A tryptophan, the only one in its chain, sat in a helix at the binding site of this target, a bacterial stress-response A/B barrel domain-containing protein. Valines, a proline and a phenylalanine shared the site with it, along with several charged side chains.

The target sequence was: MIRHTVVFSLKHEPHSLETKRFLHDAKKILTGIKGVAHFEQLRQVSPKNDYQFGFSMEFADQAAYTRYNEHPDHVAFVRDRWVPEVEKFLEIDYVPLGFG

The starting design, a 67-residue minibinder, was: DDNVEYSPQQIRNLIQFIMGYARRALQAVEAGDEEAAERKAAIVAEFAELLVQAVRNYFRFQRRQQQ

Backbone model:
Amino acid sequence: MIRHTVVFSLKHEPHSLETKRFLHDAKKILTGIKGVAHFEQLRQVSPKNDYQFGFSMEFADQAAYTRYNEHPDHVAFVRDRWVPEVEKFLEIDYVPLGFG
Amino acid sequence: DDNVEYSPQQIRNLIQFIMGYARRALQAVEAGDEEAAERKAAIVAEFAELLVQAVRNYFRFQRRQQQ
């Protein structure tokens, strides 16, 4: 299992129609891709950084994550929405620590 | 789109995507997986074309602001 997370800030004002539309469209597009599990949209609330939002999702294995990352709908979303509308982001992916 | 303004940080973001796919393409080459290598390289080419547009738009908007 891989937990894929990203924290980000948009070029849009946080409470704008453009922000609401981006978040709505992202959820629709990304959850429509096979293999995405436990998708969450999040507000970043720590005072120790300036990011505004986060996404979190889960993949069963590396193959599922690779298929997501290269899926035409994901590539199109990155090209058409993420690149032009996201000012900054940090991607952090996890696997469980295995205390077997 | 000719009207999208890009910041230097957004250009950095795009380059990070390109680098990620390029590294995966290299890994596929080293593994002898021709189909995977070609597929990943094609994605790199797509984002490289966007990078050209982003750079053009950045300097076009910079020129407008200096006028």
């Amino acid at each position: 299992m891989i937990r894929h997370t990203v924290v980000f800030s948009l070029k849009h004002e946080p409470h704008s129609l453009e922000t609401k539309r981006f978040l709505h469209d992202a959820k629709k597009i990304l959850t429509g891709i096979k293999g995405v599990a436990h998708f969450e949209q999040l507000r970043q609330v720590s005072p120790k950084n300036d990011y505004q939002f986060g996404f979190s999702m889960e993949f069963a294995d590396q193959a599922a994550y690779t298929r997501y990352n290269e899926h035409p709908d994901h590539v199109a979303f990155v090209r058409d929405r993420w690149v032009p509308e996201v000012e900054k982001f940090l991607e952090i992916d996890y696997v469980p620590l295995g205390f077997g | 789109d000719d009207n999208v303004e890009y910041s230097p940080q957004q250009i950095r973001n795009l380059i990070q995507f390109i680098m990620g796919y390029a590294r995966r393409a290299l890994q596929a080459v080293e593994a002898g997986d021709e189909e995977a290598a070609e597929r990943k390289a094609a994605i790199v080419a797509e984002f490289a074309e966007l990078l050209v547009q982003a750079v053009r738009n950045y300097f076009r908007f910079q020129r407008r602001q200096q006028q």

All structures and effects on binding described here were computed, and none has been tested by experiment.

The binder met the target with a loop and two helices. The loop ran past target K11, P84 and E87. Helix 1 faced the tryptophan, W82, and its neighbors V78, V83 and F89, while helix 2 lay along target E70, V75 and R79. Each design below was made from the current lead, meaning the best-ranked sequence up to that point, and was compared with it.

## Design 1: K40R and F47A

Together, K40R and F47A in the binder were predicted to weaken binding. Both positions lay in helix 2. Arginine at 40 kept the lysine's packing and salt bridge with target E70, and binder R24 gained a salt bridge to the same glutamate. Binder F47, however, had rested against target V75, V78 and R79, whereas alanine made no lasting contact. The missing ring seemed the likelier cause, although the pair did not isolate it. The starting design remained the current lead.

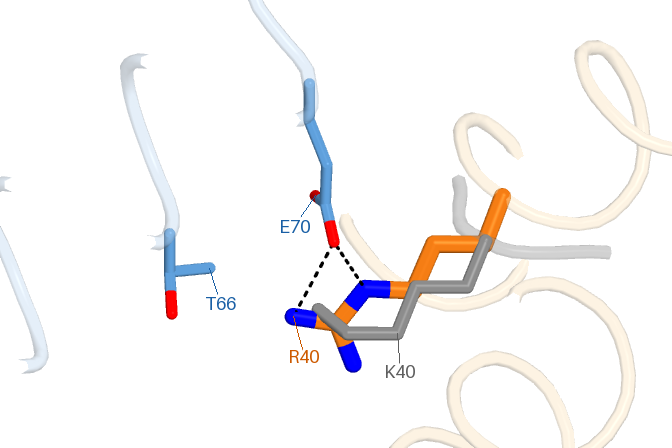
Binder K40R is shown near target T66 and E70, with the old side chain in gray, the new one in orange and target residues in blue. Dashes in these pictures mark polar contacts in a single prediction; some don't hold up in repeat predictions, and the text doesn't count them.

## Design 2: Y6I

Y6I probably made a far worse binder, according to the prediction. The loop tyrosine had packed against target V83 and P84, but isoleucine only grazed target K11. Binder F17 also lost its contact with target V83. A short, branched side chain apparently could not cover the surface that a flat ring had covered, despite being hydrophobic. The substitution was dropped.

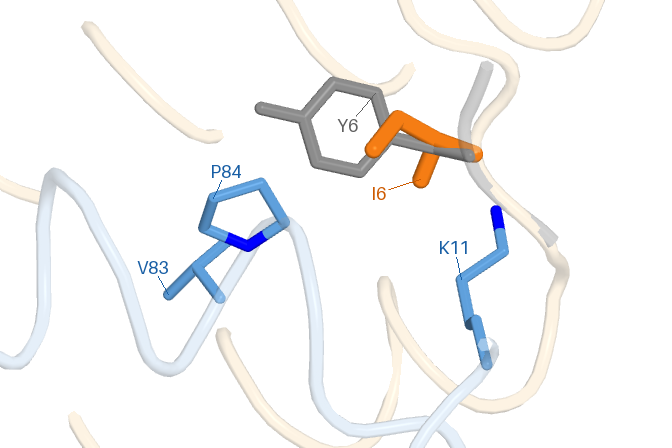
Binder Y6I is shown with target K11, V83 and P84.

## Design 3: Q9L and F47Y

With Q9L and F47Y, the modeled binder was likely looser than the current lead. In helix 1, Q9 had leaned on target K88; leucine merely brushed E87 and K88, and binder N13 lost its hydrogen bond to the backbone of target E87. Tyrosine at 47 kept target V75 and V78 but no longer packed against R79. Binder R39 gained packing on target E70, evidently too little to compensate. Either substitution could have been responsible, and neither was kept.

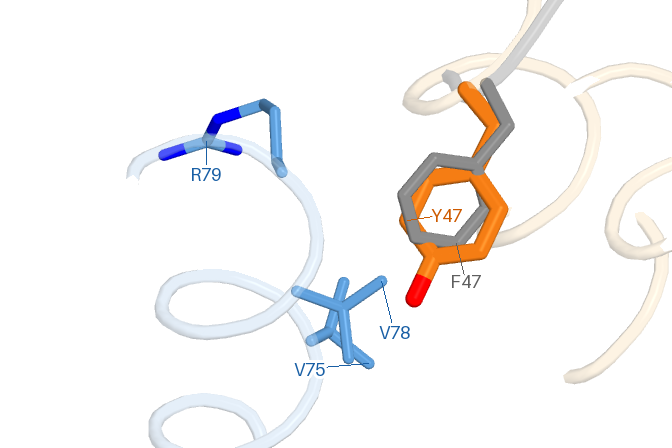
Binder F47Y is shown with target V75, V78 and R79.

## Design 4: F17A

F17A, applied to the current lead, yielded a looser binder in the prediction. From helix 1, the phenylalanine had nestled among target V78, W82, V83 and F89. Alanine, with only a methyl group, held none of them steadily. Binder Q10 picked up a hydrogen bond to the backbone of target V86, but this presumably could not repay the loss of buried nonpolar surface. F17 stayed.

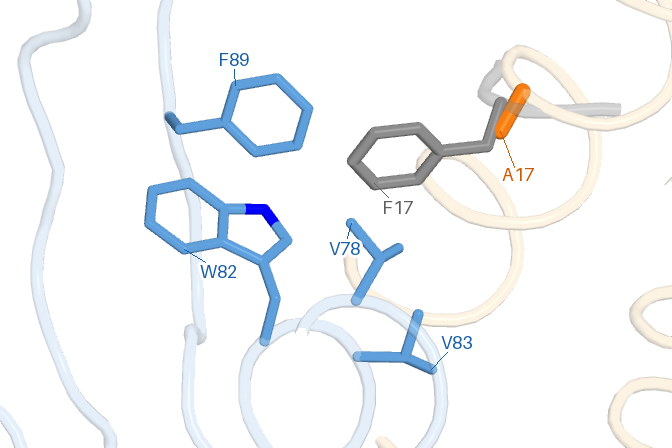
Binder F17A is shown with target V78, W82, V83 and F89.

## Design 5: S7R and L14M

The prediction suggested that S7R with L14M might render the binder far less potent at binding. In the loop, serine's hydrogen bond to target E87 gave way to an arginine salt bridge, with added packing on target K11 and E87. In helix 1, methionine touched target V83 as leucine had. These contacts did not explain so large a setback, a reminder that a new salt bridge need not mean a better design. Both substitutions were discarded.

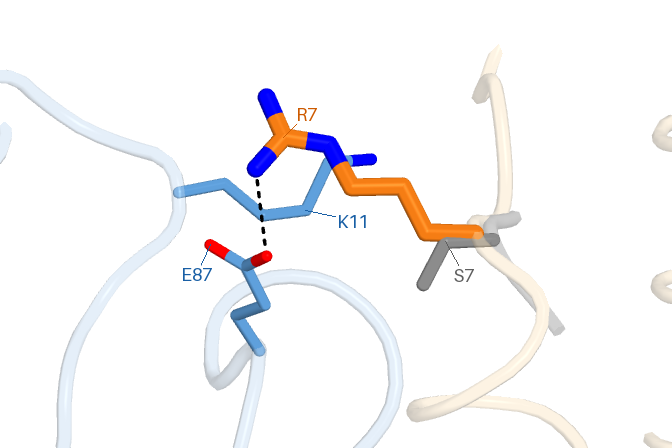
Binder S7R is shown with target K11 and E87.

## Design 6: Q9Y and Y21N

Q9Y and Y21N, both in helix 1, were computed to weaken binding greatly. Beforehand, binder Q9 had packed against target K88, and binder Y21 had lain against target N69 while hydrogen bonding to its backbone. The variant could not be placed reliably on the target, so its contacts were unknown. Asparagine may have been too short to stand in for tyrosine, but the added bulk at position 9 could also have mattered. The current lead was unchanged.

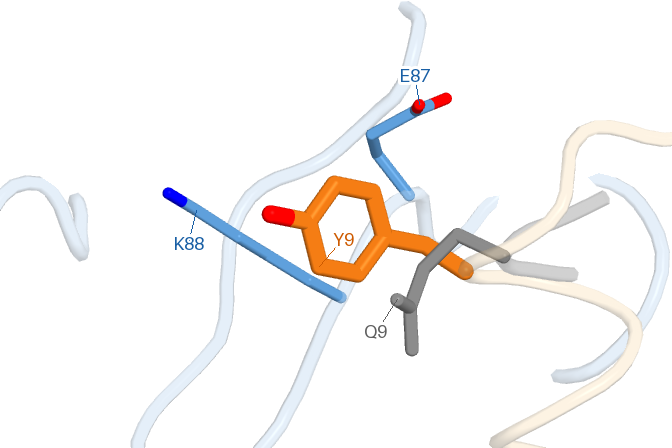
Binder Q9Y is shown with target E87 and K88.

## Design 7: E46I

E46I probably gave a far better binder, as modeled. The glutamate in helix 2 had packed against target R79 and formed a salt bridge with it; isoleucine settled against target V75 instead. An exposed salt bridge often contributes little, because both charges are already well served by water, so covering a valine with a nonpolar side chain was plausibly the better bargain. This design became the current lead, and E46I was carried forward.

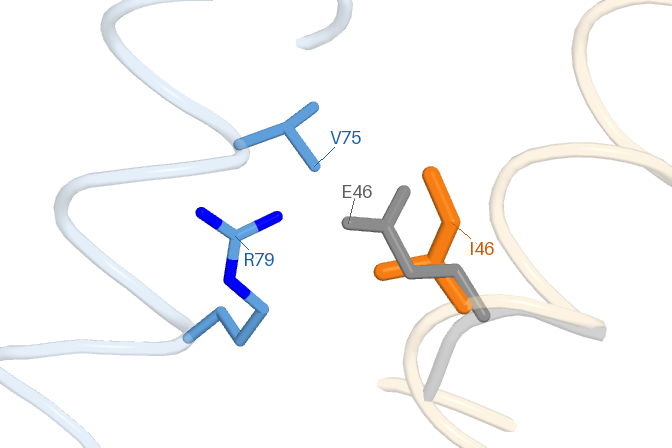
Binder E46I is shown with target V75 and R79.

## Design 8: F17A on the I46 background

When F17A was made in the new lead, predicted binding was far looser. Alanine again gave up the packing on target V78, W82, V83 and F89. Elsewhere, binder Q10 gained contacts with target E87 and the V86 backbone, and binder F47 with target V75, while binder Q9 and N13 lost their hold on target E87. The improvement in helix 2 had evidently not made the ring in helix 1 dispensable, and F17 was retained.

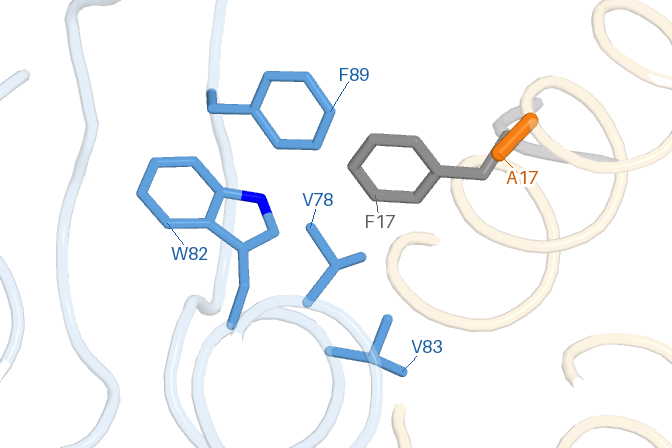
Binder F17A is shown beside target V78, W82, V83 and F89.

## Design 9: I46S

Applying I46S yielded a binder expected to hold the target more loosely. Serine traded isoleucine's packing on target V75 for a hydrogen bond to target R79. Around target E70, binder R24 gained a salt bridge, but binder R39 lost its own and I43 lost its packing. Glutamate and serine had now both engaged R79 and ranked below isoleucine, which supported the inference that position 46 was better used for nonpolar contact. I46 stayed.

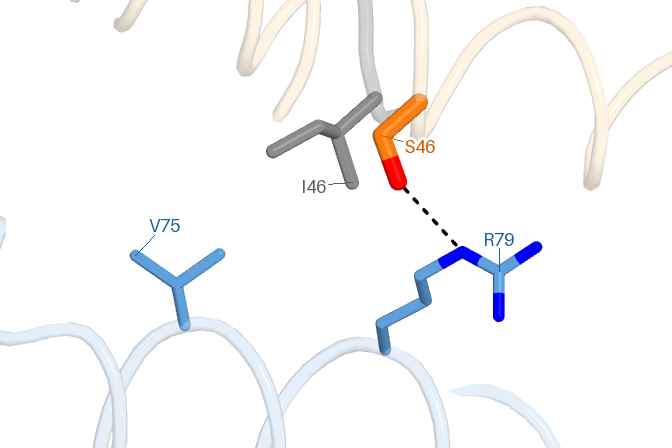
Binder I46S is shown with target V75 and R79.

## Design 10: K40R

On its own, K40R appeared to render the binder more potent in predicted binding. Like lysine, arginine packed against target E70 and formed a salt bridge with it, so the contacts showed no clear reason for the gain. Its broad guanidinium group may have met the carboxylate with better geometry. The result also pointed to F47A as the liability in design 1, though the background differed. K40R joined E46I in the current lead.

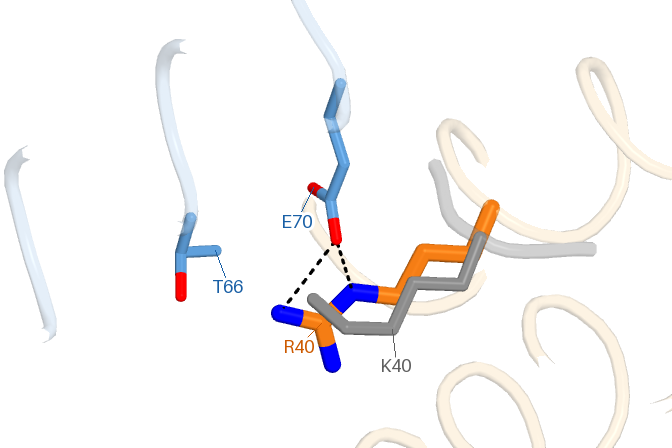
Binder K40R is shown with target T66 and E70.

## Design 11: R24V and R40N

R24V and R40N in the binder were predicted to leave binding about as it was. From helix 1, R24 had hydrogen bonded to target T66 and formed a salt bridge with E70, which valine scarcely reached. Asparagine at 40 still packed against target E70, with a hydrogen bond replacing the salt bridge, and binder F47 gained packing on target V75. Positive charge at these positions therefore seemed dispensable in this combination, although the separate effects were unknown. The pair was not adopted.

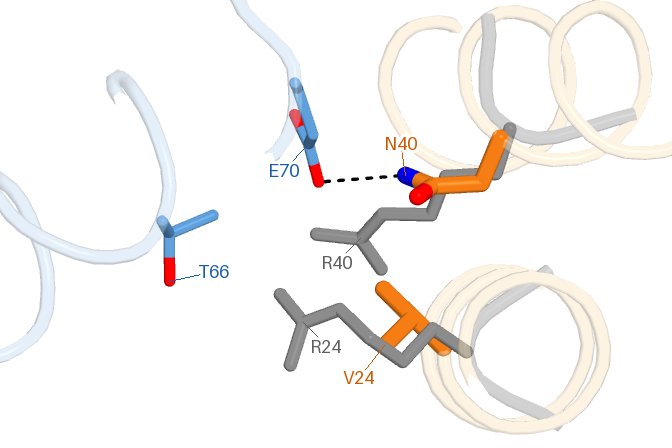
Binder R40N and R24V are shown with target T66 and E70.

## Design 12: Q9R and L14D

Q9R with L14D was, by the computed ranking, probably a far worse binder. In the current lead, binder Q9 had rested on target E87 and binder L14 on target V83. No trustworthy arrangement of the new complex emerged. Pressing a charged aspartate against a valine would be costly, since it would shed water without finding a polar partner, but a contribution from Q9R could not be excluded. Neither substitution was kept.

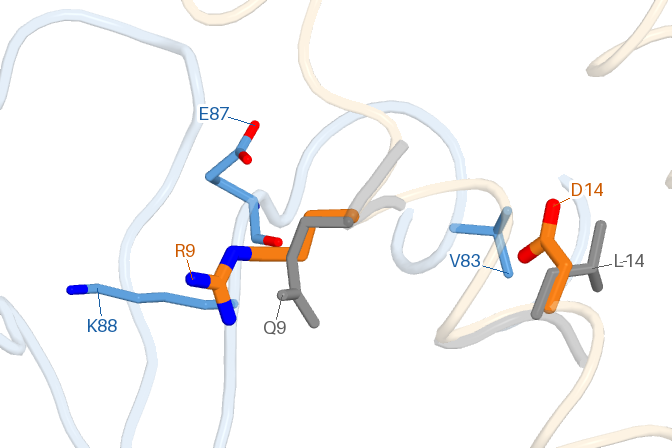
Binder Q9R and L14D are shown with target V83, E87 and K88, with the variant laid onto the earlier design's pose.

## Design 13: R40H

The R40H variant was modeled as likely looser than the current lead. Histidine hydrogen bonded to target E70 but lacked arginine's packing and salt bridge. Binder Y21 also lost a hydrogen bond to target N69, and binder I46 its packing on target V75, although binder F47 gained contact with that valine. Lysine, arginine and asparagine had all packed against E70, so a poor fit may have mattered here beyond any loss of charge. R40 remained.

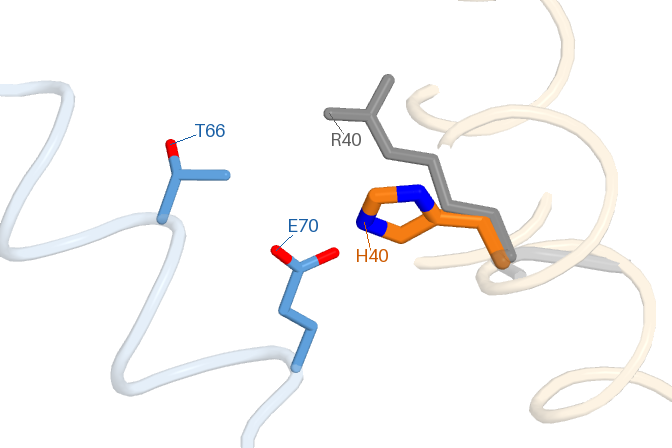
Binder R40H is shown with target T66 and E70.

## Design 14: Q16G and R23Q

Q16G and R23Q, applied together, yielded a tighter binder in the prediction. Neither of these helix 1 positions made a sustained contact with the target before or after, and the only change at the interface was that binder F47 gained packing on target V75. An indirect shift of the helices was conceivable, but the contacts left the cause unclear, particularly as glycine usually destabilizes a helix. Both substitutions entered the current lead, with no way to divide the credit.

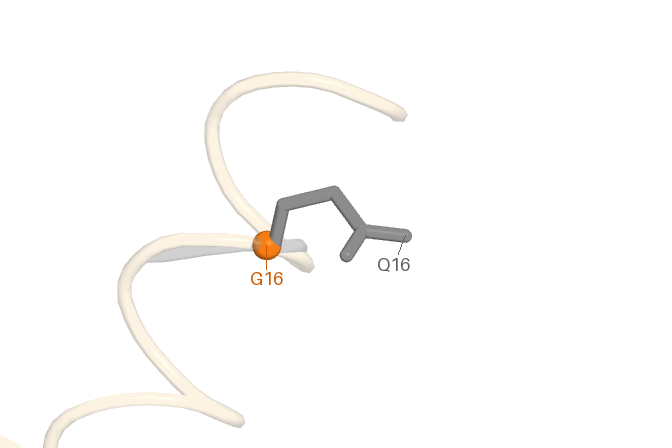
Binder Q16G is shown with no target residue close enough to be drawn.

## Design 15: E5V

E5V, the computation suggested, might make the binder less potent at binding. This loop residue hydrogen bonded to target K11 through its backbone, and valine preserved that bond, so direct contacts did not account for the decline. Glutamate may have offered a longer-range attraction to the lysine, or suited the loop's shape better. E5 was kept.

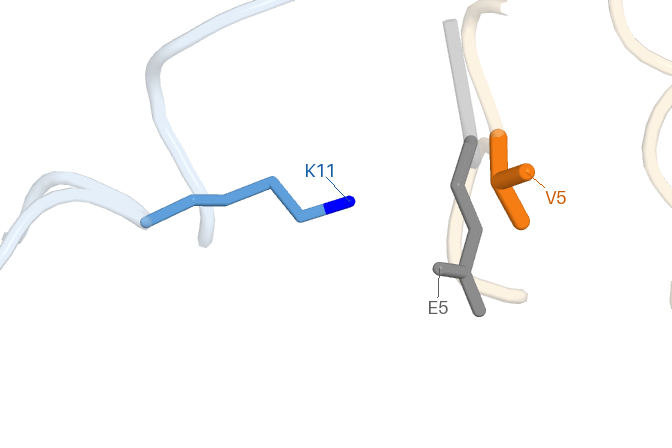
Binder E5V is shown with target K11.

## Design 16: F17Y

F17Y in the binder left predicted binding essentially unchanged. Tyrosine preserved the ring's packing on target V78, W82, V83 and F89 and added a hydrogen bond to W82. That bond may only have offset the cost of taking a hydroxyl group out of water. Set beside the alanine results, this suggested that filling the site with a ring was what mattered. The current lead kept F17.

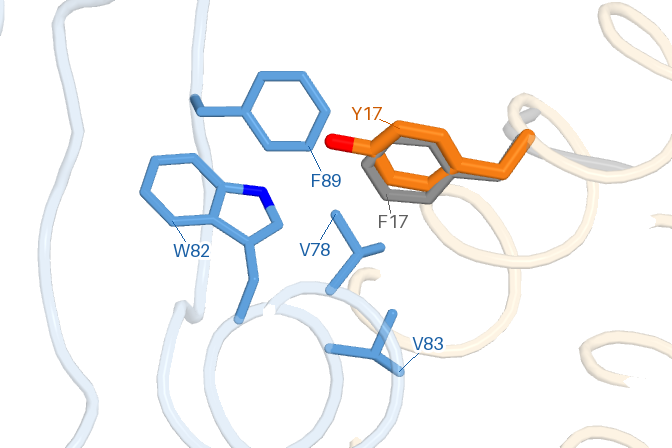
Binder F17Y is shown with target V78, W82, V83 and F89.

## The best design and what the target favored

The best design overall carried Q16G, R23Q, K40R and E46I. It ranked far above the starting design in predicted binding, and its interface was modeled with confidence.

Its sequence was: DDNVEYSPQQIRNLIGFIMGYAQRALQAVEAGDEEAAERRAAIVAIFAELLVQAVRNYFRFQRRQQQ

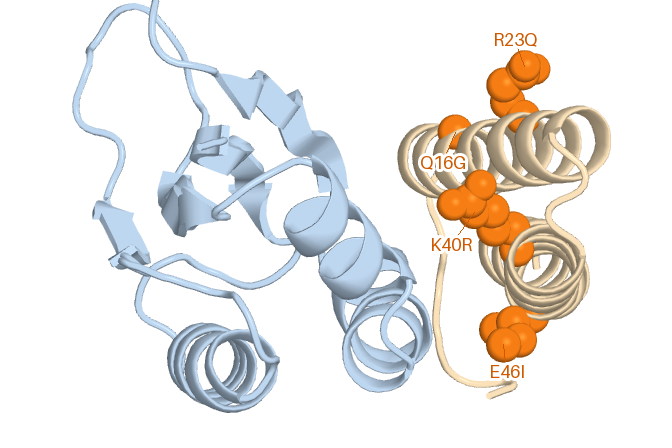
The whole final complex is shown with the target in pale blue, the binder in pale orange and the side chains that differ from the start as orange spheres.

Above all, the predictions favored covering the target's nonpolar surface. That meant an aromatic ring at binder position 17, phenylalanine or tyrosine, against target V78, W82, V83 and F89, and tyrosine at binder position 6 against target V83 and P84. At binder position 46, they preferred isoleucine, which in the final complex packed on target V75 and R79, to either polar residue tried. Binder L14, Y21 and F47 also looked worth preserving, against target V83, N69 and the V75 to R79 stretch respectively, although each was changed only in a pair.

Among the polar contacts, the predictions favored arginine over lysine or histidine at binder position 40, facing target E70, while tolerating asparagine there alongside V24. Near target K11, E87 and K88, the best design kept binder E5, S7 and Q9, along with the hydrogen bonds from binder Q10 and N13 to the target backbone, whose importance was never tested directly.

The predictions disfavored replacing interface rings with smaller side chains and giving up nonpolar packing for polar contacts. They also offered no assurance that an extra salt bridge or hydrogen bond would, by itself, improve binding.